Antibody Fv variants against a Thermaceae DUF4911 domain-containing protein

An arginine stood out on one strand of the site, near a glutamate and a phenylalanine, with hydrophobic strand residues to one side and a charged helix to the other. The site belonged to a DUF4911 domain-containing protein from Thermaceae, and the binder was an antibody Fv. All structures and binding outcomes here came from computational prediction, not measurement.

Target sequence: MRVLFVEGKDGEALRRLARSFPHPYRLFYRPEQGLYLLEVWAYTPEVEAAAAGLEGVRAWSFELLEEGQRVS

Starting Fv: VH: EVQLVQSGAEVKKPGESLKISCKGSGYTFTNYPISWVRQMPGKGLEWMGFIYSYLGLINYAPSFQGQVTISADKSISTAYLQWSSLKASDTAMYYCARESPPNYSSGYDSWGQGTLVTVSS VL: DIQMTQSPSSLSASVGDRVTITCRASQSIEDELAWYQQKPGKAPKLLIYAASSLHSGVPSRFSGSGSGTDFTLTISSLQPEDFATYYCQQEVYGPSTFGQGTKVEIK

In silico complex, binder last:
Amino acid sequence: MRVLFVEGKDGEALRRLARSFPHPYRLFYRPEQGLYLLEVWAYTPEVEAAAAGLEGVRAWSFELLEEGQRVS
Amino acid sequence: EVQLVQSGAEVKKPGESLKISCKGSGYTFTNYPISWVRQMPGKGLEWMGFIYSYLGLINYAPSFQGQVTISADKSISTAYLQWSSLKASDTAMYYCARESPPNYSSGYDSWGQGTLVTVSS
Amino acid sequence: DIQMTQSPSSLSASVGDRVTITCRASQSIEDELAWYQQKPGKAPKLLIYAASSLHSGVPSRFSGSGSGTDFTLTISSLQPEDFATYYCQQEVYGPSTFGQGTKVEIK
Repeated sequence: MRVLFVEGKDGEALRRLARSFPHPYRLFYRPEQGLYLLEVWAYTPEVEAAAAGLEGVRAWSFELLEEGQRVS
Repeated sequence: EVQLVQSGAEVKKPGESLKISCKGSGYTFTNYPISWVRQMPGKGLEWMGFIYSYLGLINYAPSFQGQVTISADKSISTAYLQWSSLKASDTAMYYCARESPPNYSSGYDSWGQGTLVTVSS
Repeated sequence: DIQMTQSPSSLSASVGDRVTITCRASQSIEDELAWYQQKPGKAPKLLIYAASSLHSGVPSRFSGSGSGTDFTLTISSLQPEDFATYYCQQEVYGPSTFGQGTKVEIK
């Protein structure tokens, strides 16, 4: 399953992004970087375009592994 | 079915090291954060931190930062909580818990049975 | 950090009573709140997620309400098996936090 990650300083903006879609999500805080990390359990053109519309964020997708080795 | 099985009760002395474990089964271990929760005798629940093995992400509650180490061994689907030097005030029940599947938005839907750690001279 | 404050710390009630427990967050957490039940010697059990959604297998006498900072867990008609300690929890972002707990005792 492929997920979308979005990283940025504005946790409220990331939460609003995630809640605008019916997809499950997780939101993490990374204290060392002072950034929020959003994980959306959907990778669709609509979600990707919405993420691209946010200022000051970095977005990428990743395939969740079955139990085992992590992809880097 | 999702199961979290913790290591057995420990009786230790102040200054000793300890590493307790939480083994997950019935799901893809690396895809779900595992949190550690402390409950001191007669007290409430305290969130200690989590590990999300897939991302290599580890967060600690401020009061536990530098006090414990959270880690995992992905090859055996096991999370760990570790002290380098135990104190009497570390006497507590320690739970591991898995974050709910993403379709439930929040909460811990699966908990380990707990590991009682007793630290006394 | 977001502080979670429960009220009351304890209460005594009889079987059949309506019980209300409140939880207040120090900042808005929208609806990202969970409620747990814990009996002595047992791990906590998820009751309510997303402030008002009933977890699978939880009796319908449990309900949750609220958004923003003020939340309520209600037991419409207390049963003998409901004597326990109840905790609220948030983990929207930042360090996750639990309320201090509310012990529901037999009167």

HC and LC mark the binder's heavy and light chains, each numbered sequentially; residues without either label belong to the target. The arginine was R26, hydrogen-bonded at the start to HC Y52 and, through a backbone contact, to HC N31. CDR-H2 covered F5, F28 and F62, CDR-H3 reached P24 and W41, and the light chain faced R15 and R19 on the helix. Each variant was built on the current lead and compared with it.

As a result of HC Y54L, predicted affinity increased. The CDR-H2 tyrosine had packed against F5, F62 and L64, whereas leucine kept only F62, and HC N103 picked up P24. A smaller side chain may have settled more easily on this hydrophobic patch, though the contacts alone did not explain the gain. This variant became the current lead.

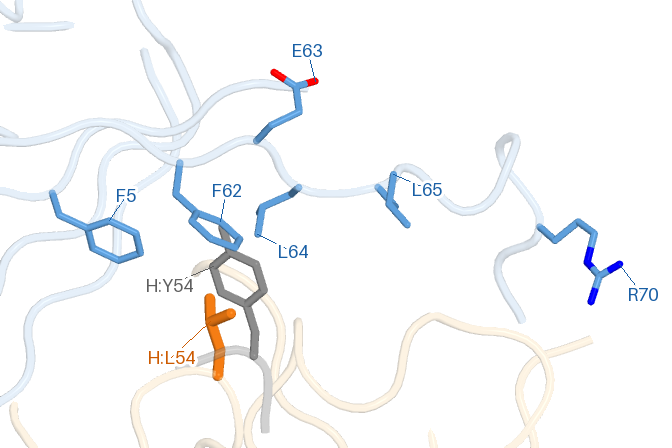
HC Y54L near target F5, F62 and L64, with the old side chain gray, the new one orange and target residues blue. Throughout, dashed lines are the polar contacts of just the one model drawn; the text follows the consensus of the predictions, so the two can differ.

HC L55W, next door, appeared detrimental to predicted binding. Leucine had rested on F5 and L37. Tryptophan kept F5 but exchanged L37 for W60 and F62, and HC N103 lost P24. The extra aromatic surface probably fitted less well than the compact leucine, which was retained.

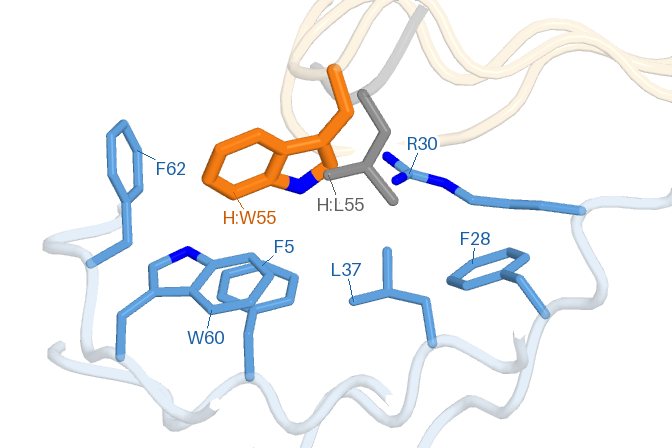
HC L55W with target F5, L37, W60 and F62.

HC Y52P + LC V92K came out far weaker than the current lead in the prediction. HC Y52 had hydrogen-bonded to R26 and E39 and packed on F28, while LC V92 in CDR-L3 had leaned on R15. The variant could not be placed reliably on the target. Proline lacks the hydroxyl and aromatic ring, and lysine would bring positive charge toward R15, so either change could have been responsible. Neither was kept.

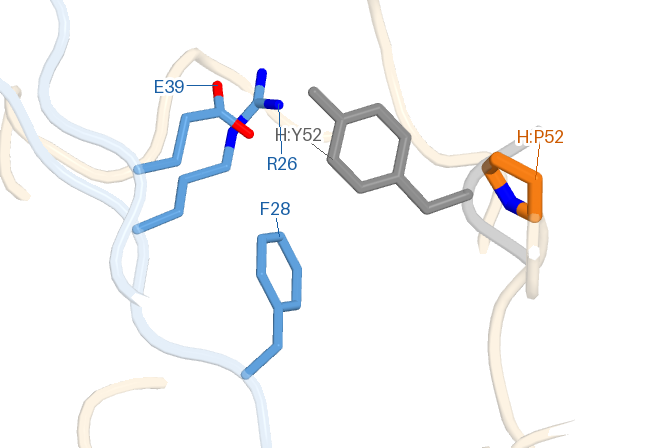
HC Y52P overlaid on the earlier design's pose, with target R26, F28 and E39.

The effect of HC L57R on modelled binding was severely detrimental. This CDR-H2 leucine had lain against F28 and R30, and with arginine there the model found no dependable binding arrangement. Repulsion from R30 was a plausible cause, and the change was dropped.

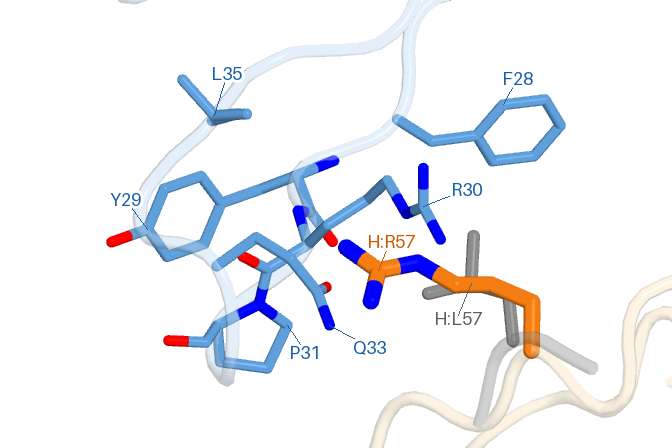
HC L57R overlaid on the earlier design's pose, with target F28, R30 and P31.

With LC E32D, predicted affinity held. The CDR-L1 glutamate had formed a salt bridge with R19 and a hydrogen bond with Y25. The shorter aspartate made neither and only grazed R15, while HC P102 gained contact with Y25. The two polar links thus seemed dispensable, at least with the charge preserved. The current lead stayed as it was.

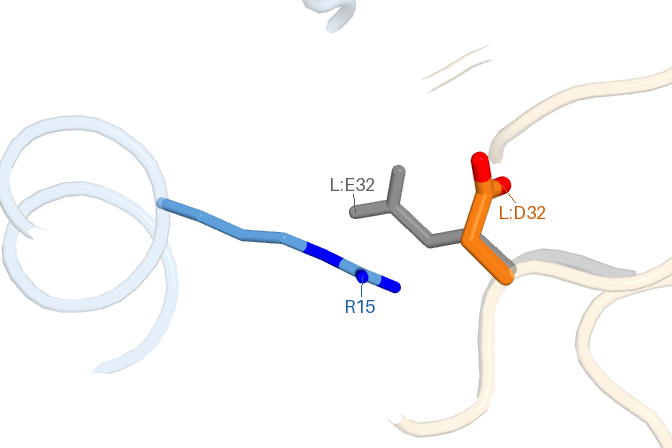
LC E32D beside target R15, with the old binder overlaid on the new pose.

LC Y93W appeared inconsequential for predicted binding. This CDR-L3 tyrosine had hydrogen-bonded to E12 and packed on R15, L27 and Y36. Tryptophan lost the hydrogen bond but kept the packing and extended it to G11 and E12, apparently an even trade. It was not adopted.

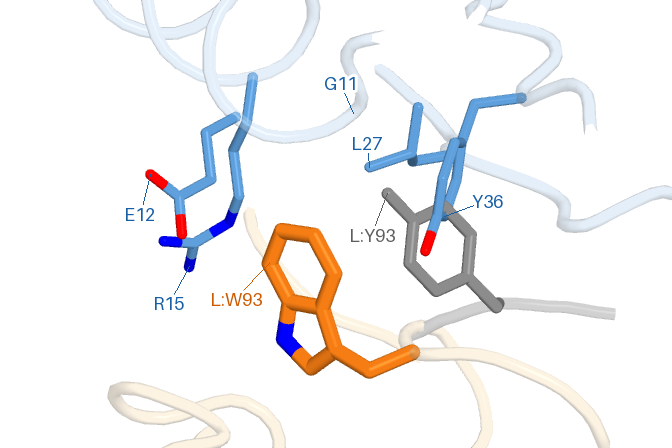
LC Y93W among target G11, E12, R15, L27 and Y36, with the old binder overlaid on the new pose.

LC Y93F and the current lead were about equivalent in computed binding. Phenylalanine touched the same residues as tryptophan and likewise made no hydrogen bond to E12. Together the two variants suggested that a ring lying between helix and sheet mattered more than the hydroxyl. Tyrosine stayed.

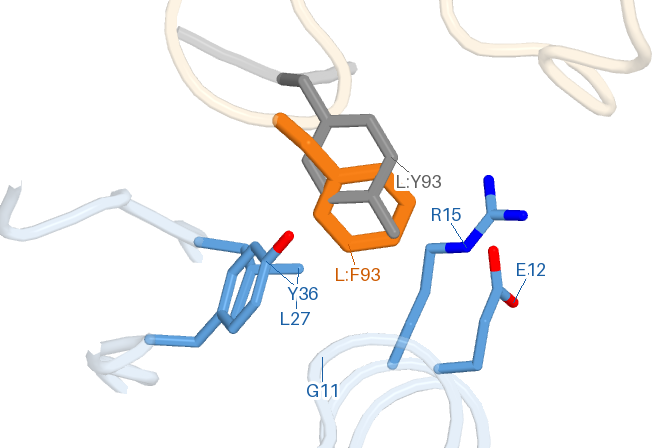
LC Y93F with target G11, E12, R15, L27 and Y36.

The effect of HC L55T + LC E32Q on predicted binding was detrimental. Threonine touched F62 in place of F5 and L37, and glutamine gave up the R19 salt bridge and only brushed Y25. The binder shifted, HC N31 and HC Y52 lost their hydrogen bonds to R26, and HC P33 left F28. Reduced hydrophobic surface and lost charge could both have contributed, and the pair was set aside.

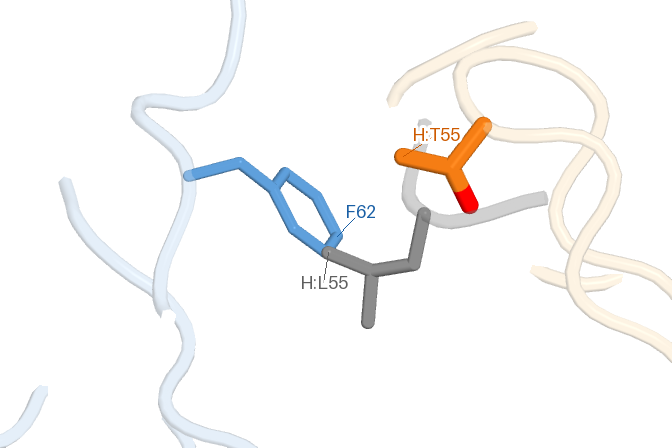
HC L55T beside target F62, with the old binder overlaid on the new pose.

As a result of HC N31Y + HC L57D, predicted affinity rose. In CDR-H1, tyrosine preserved the asparagine's backbone-mediated hydrogen bonds with R26 and L65 and its packing on L64. Aspartate traded the leucine's packing on F28 and R30 for a salt bridge with R30. The binder shifted, bringing HC W47 onto P31 and HC L54 onto L64, while HC F50 lost F28 and LC E30 lost R19. Given the earlier arginine result, charge pairing with R30 was an attractive explanation, but neither change was tested alone. Both entered the current lead.

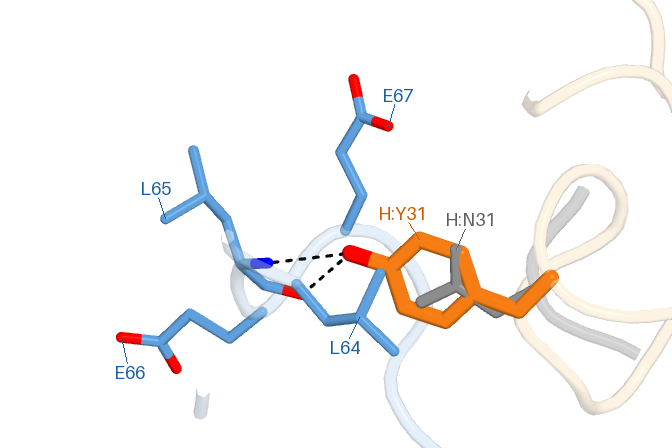
HC N31Y alongside target L64, L65, E66 and E67.

LC Y93R appeared harmful to modelled binding. Tyrosine, which in this pose packed on Y36, gave way to an arginine that formed a salt bridge with E12 but sat close to R15. LC D31 and LC E32 lost their R15 contacts and LC V92 lost L27, although LC E30 regained R19. The new ion pair probably could not offset the like charge and the missing ring, and the change was discarded.

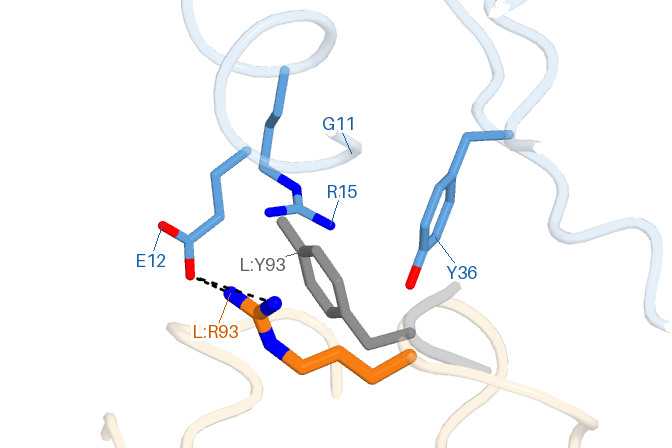
LC Y93R with target E12, R15 and Y36.

HC Y32D was predicted to bind more strongly than the current lead. The CDR-H1 tyrosine had made only marginal contact with R26, whereas aspartate formed salt bridges with both R26 and R70. In CDR-H3, HC E99 gained a backbone hydrogen bond with R26, and HC P101 and HC N103 reached W41. Replacing a little-used ring with an acid beside two arginines likely outweighed some packing lost by CDR-H2. This became the current lead.

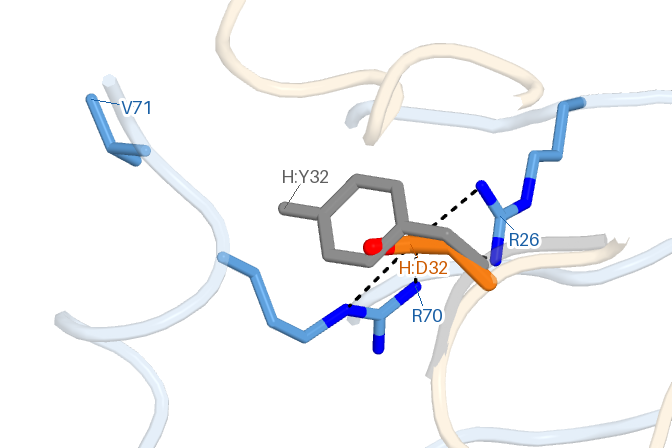
HC Y32D with target R26, R70 and V71.

The effect of HC D109E on computed binding was unfavorable. Neither acid made a lasting target contact from this position at the base of CDR-H3, yet HC E99 lost its bond with R26 and HC N103 lost W41. The longer side chain may have disturbed the loop indirectly, so aspartate was kept.

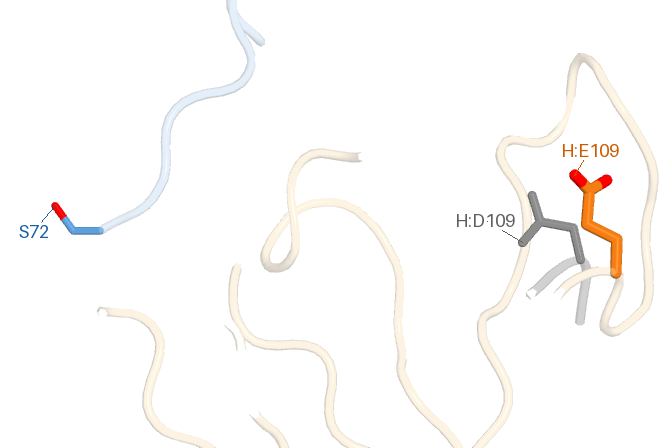
HC D109E with target S72.

After HC G26A + HC F50V, predicted affinity fell sharply. The CDR-H1 glycine had only skimmed Q69, and the CDR-H2 phenylalanine had lightly touched F28, Y29 and R30. Neither replacement made steady contact, and CDR-H3 lost links to R26, W41 and P24. The direct contacts were too faint to explain so large a drop. Either original residue may have supported loop shape, and both were retained.

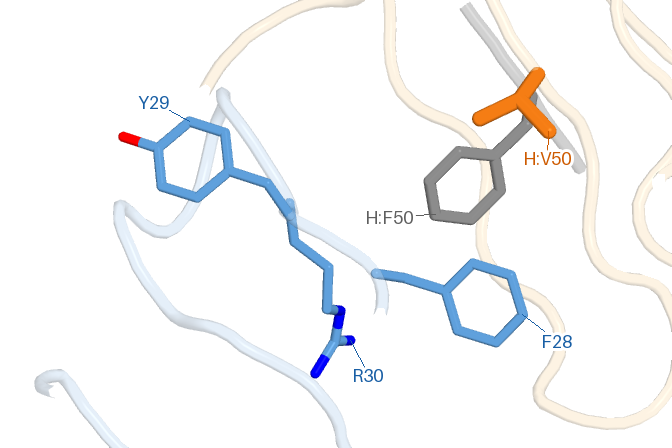
HC F50V with target F28, Y29 and R30.

HC Y52K appeared highly detrimental to predicted binding. Tyrosine had packed on F5 and F28 while hydrogen-bonding to R26 and E39. Lysine formed a salt bridge with E39 and touched L37, but it lost the aromatic packing and placed its charge near R26. A neutral hydroxyl can serve both members of an oppositely charged pair, whereas lysine presumably attracted one and repelled the other. The change was rejected.

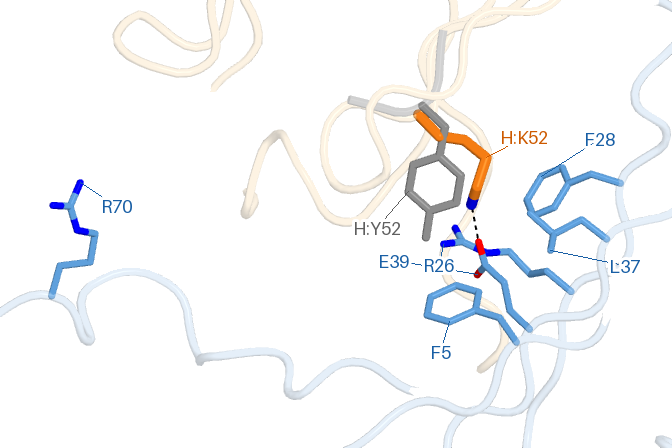
HC Y52K with target F5, R26, F28, L37 and E39.

HC S100D + LC Y93K, set against the current lead, was far weaker in the model. The CDR-H3 serine had made a backbone hydrogen bond with R26, which aspartate hardly touched. Lysine lost the tyrosine's packing on E12 and R15 and only grazed Y36, and HC N103 came away from P24 and W41. The blame could not be divided, but adding an acid near R26 was evidently no guarantee of a salt bridge. Neither change went forward.

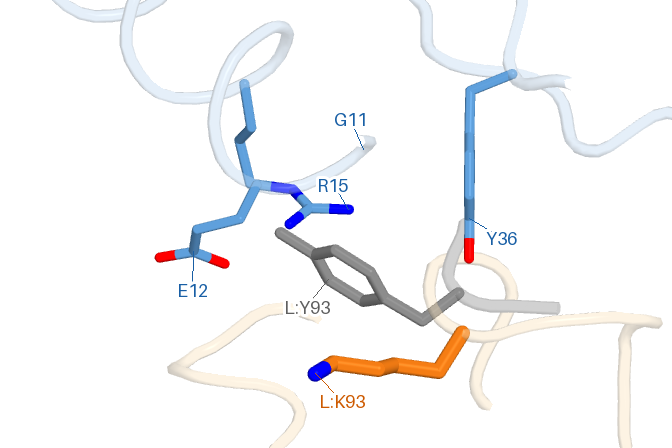
LC Y93K with target E12, R15 and Y36.

The effect of LC P95I on predicted binding was favorable. The CDR-L3 proline had packed on Y29 and P31, and isoleucine kept only Y29. Elsewhere HC F50 returned to F28, HC L55 packed on L37 and HC N59 regained a hydrogen bond to the Y29 backbone, while HC W47 left P31. Removing proline's constraint may have let the loops seat better along this strand. The variant became the current lead.

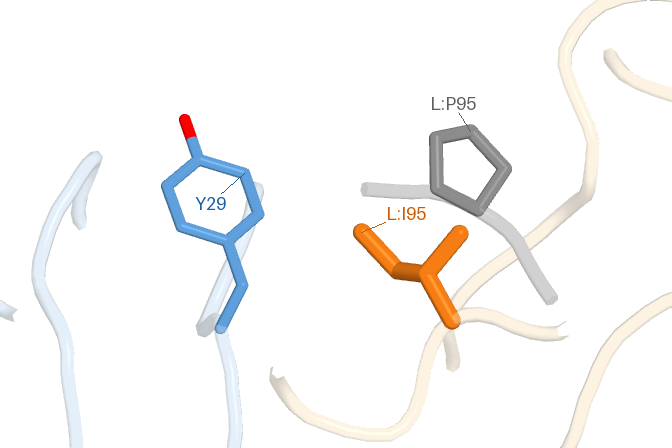
LC P95I beside target Y29, with the old binder overlaid on the new pose.

As a result of HC Y52R, predicted affinity decreased. Arginine kept the packing on F28 and formed a salt bridge with E39, but replaced the hydrogen bond to R26 with a like-charge approach. HC L54 lost F62 and HC L55 lost L37. As with lysine, pairing with E39 apparently did not make up for crowding R26, and tyrosine remained.

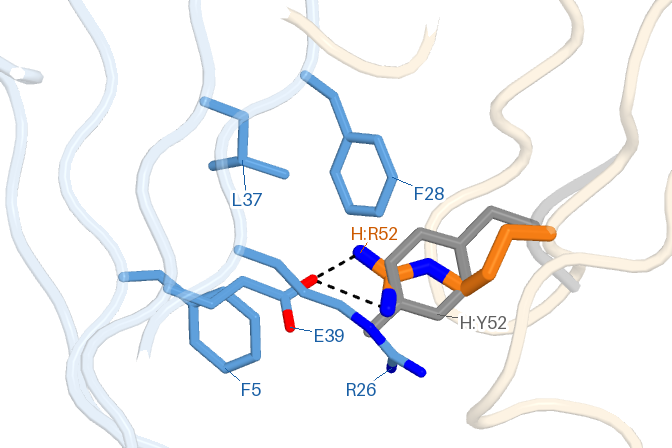
HC Y52R with target R26, F28, L37 and E39.

The best design overall carried HC N31Y + HC Y32D + HC Y54L + HC L57D + LC P95I. It was predicted to bind far better than the starting Fv, with a confidently modelled interface.

Final Fv: VH: EVQLVQSGAEVKKPGESLKISCKGSGYTFTYDPISWVRQMPGKGLEWMGFIYSLLGDINYAPSFQGQVTISADKSISTAYLQWSSLKASDTAMYYCARESPPNYSSGYDSWGQGTLVTVSS VL: DIQMTQSPSSLSASVGDRVTITCRASQSIEDELAWYQQKPGKAPKLLIYAASSLHSGVPSRFSGSGSGTDFTLTISSLQPEDFATYYCQQEVYGISTFGQGTKVEIK

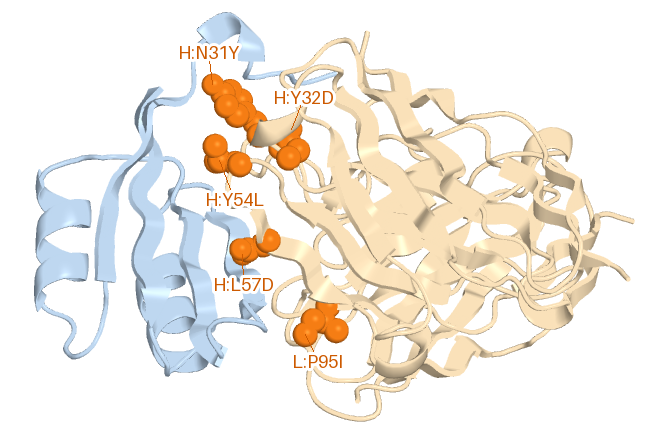
The whole final complex, with the target pale blue, the binder pale orange and side chains that differ from the start shown as orange spheres.

The predictions favored a binder organized around R26, with an acid at HC 32 to pair with it, backbone-mediated hydrogen bonds from HC 31 and HC 100, and a tyrosine at HC 52 that bridged R26 and E39 while resting on F28. Leucines at HC 54 and HC 55 suited the F5, L37 and F62 patch better than the larger aromatics tried. An acid at HC 57 complemented R30, although its benefit was seen only together with tyrosine at HC 31. HC P101, HC P102 and HC N103 covered W41, with the latter two also on P24.

On the light chain, the predictions favored an aromatic ring at LC 93, with tyrosine, phenylalanine and tryptophan about equal, and isoleucine over proline at LC 95 against Y29. Acids in CDR-L1 faced R15 and R19, and LC 32 accepted either glutamate or aspartate. The main thing to avoid was positive charge at HC 52, HC 57 or LC 93, each close to a target arginine, even where a salt bridge to a neighboring glutamate was available. The predictions also argued for leaving HC D109, and probably HC G26 and HC F50, alone despite their slight or absent contacts.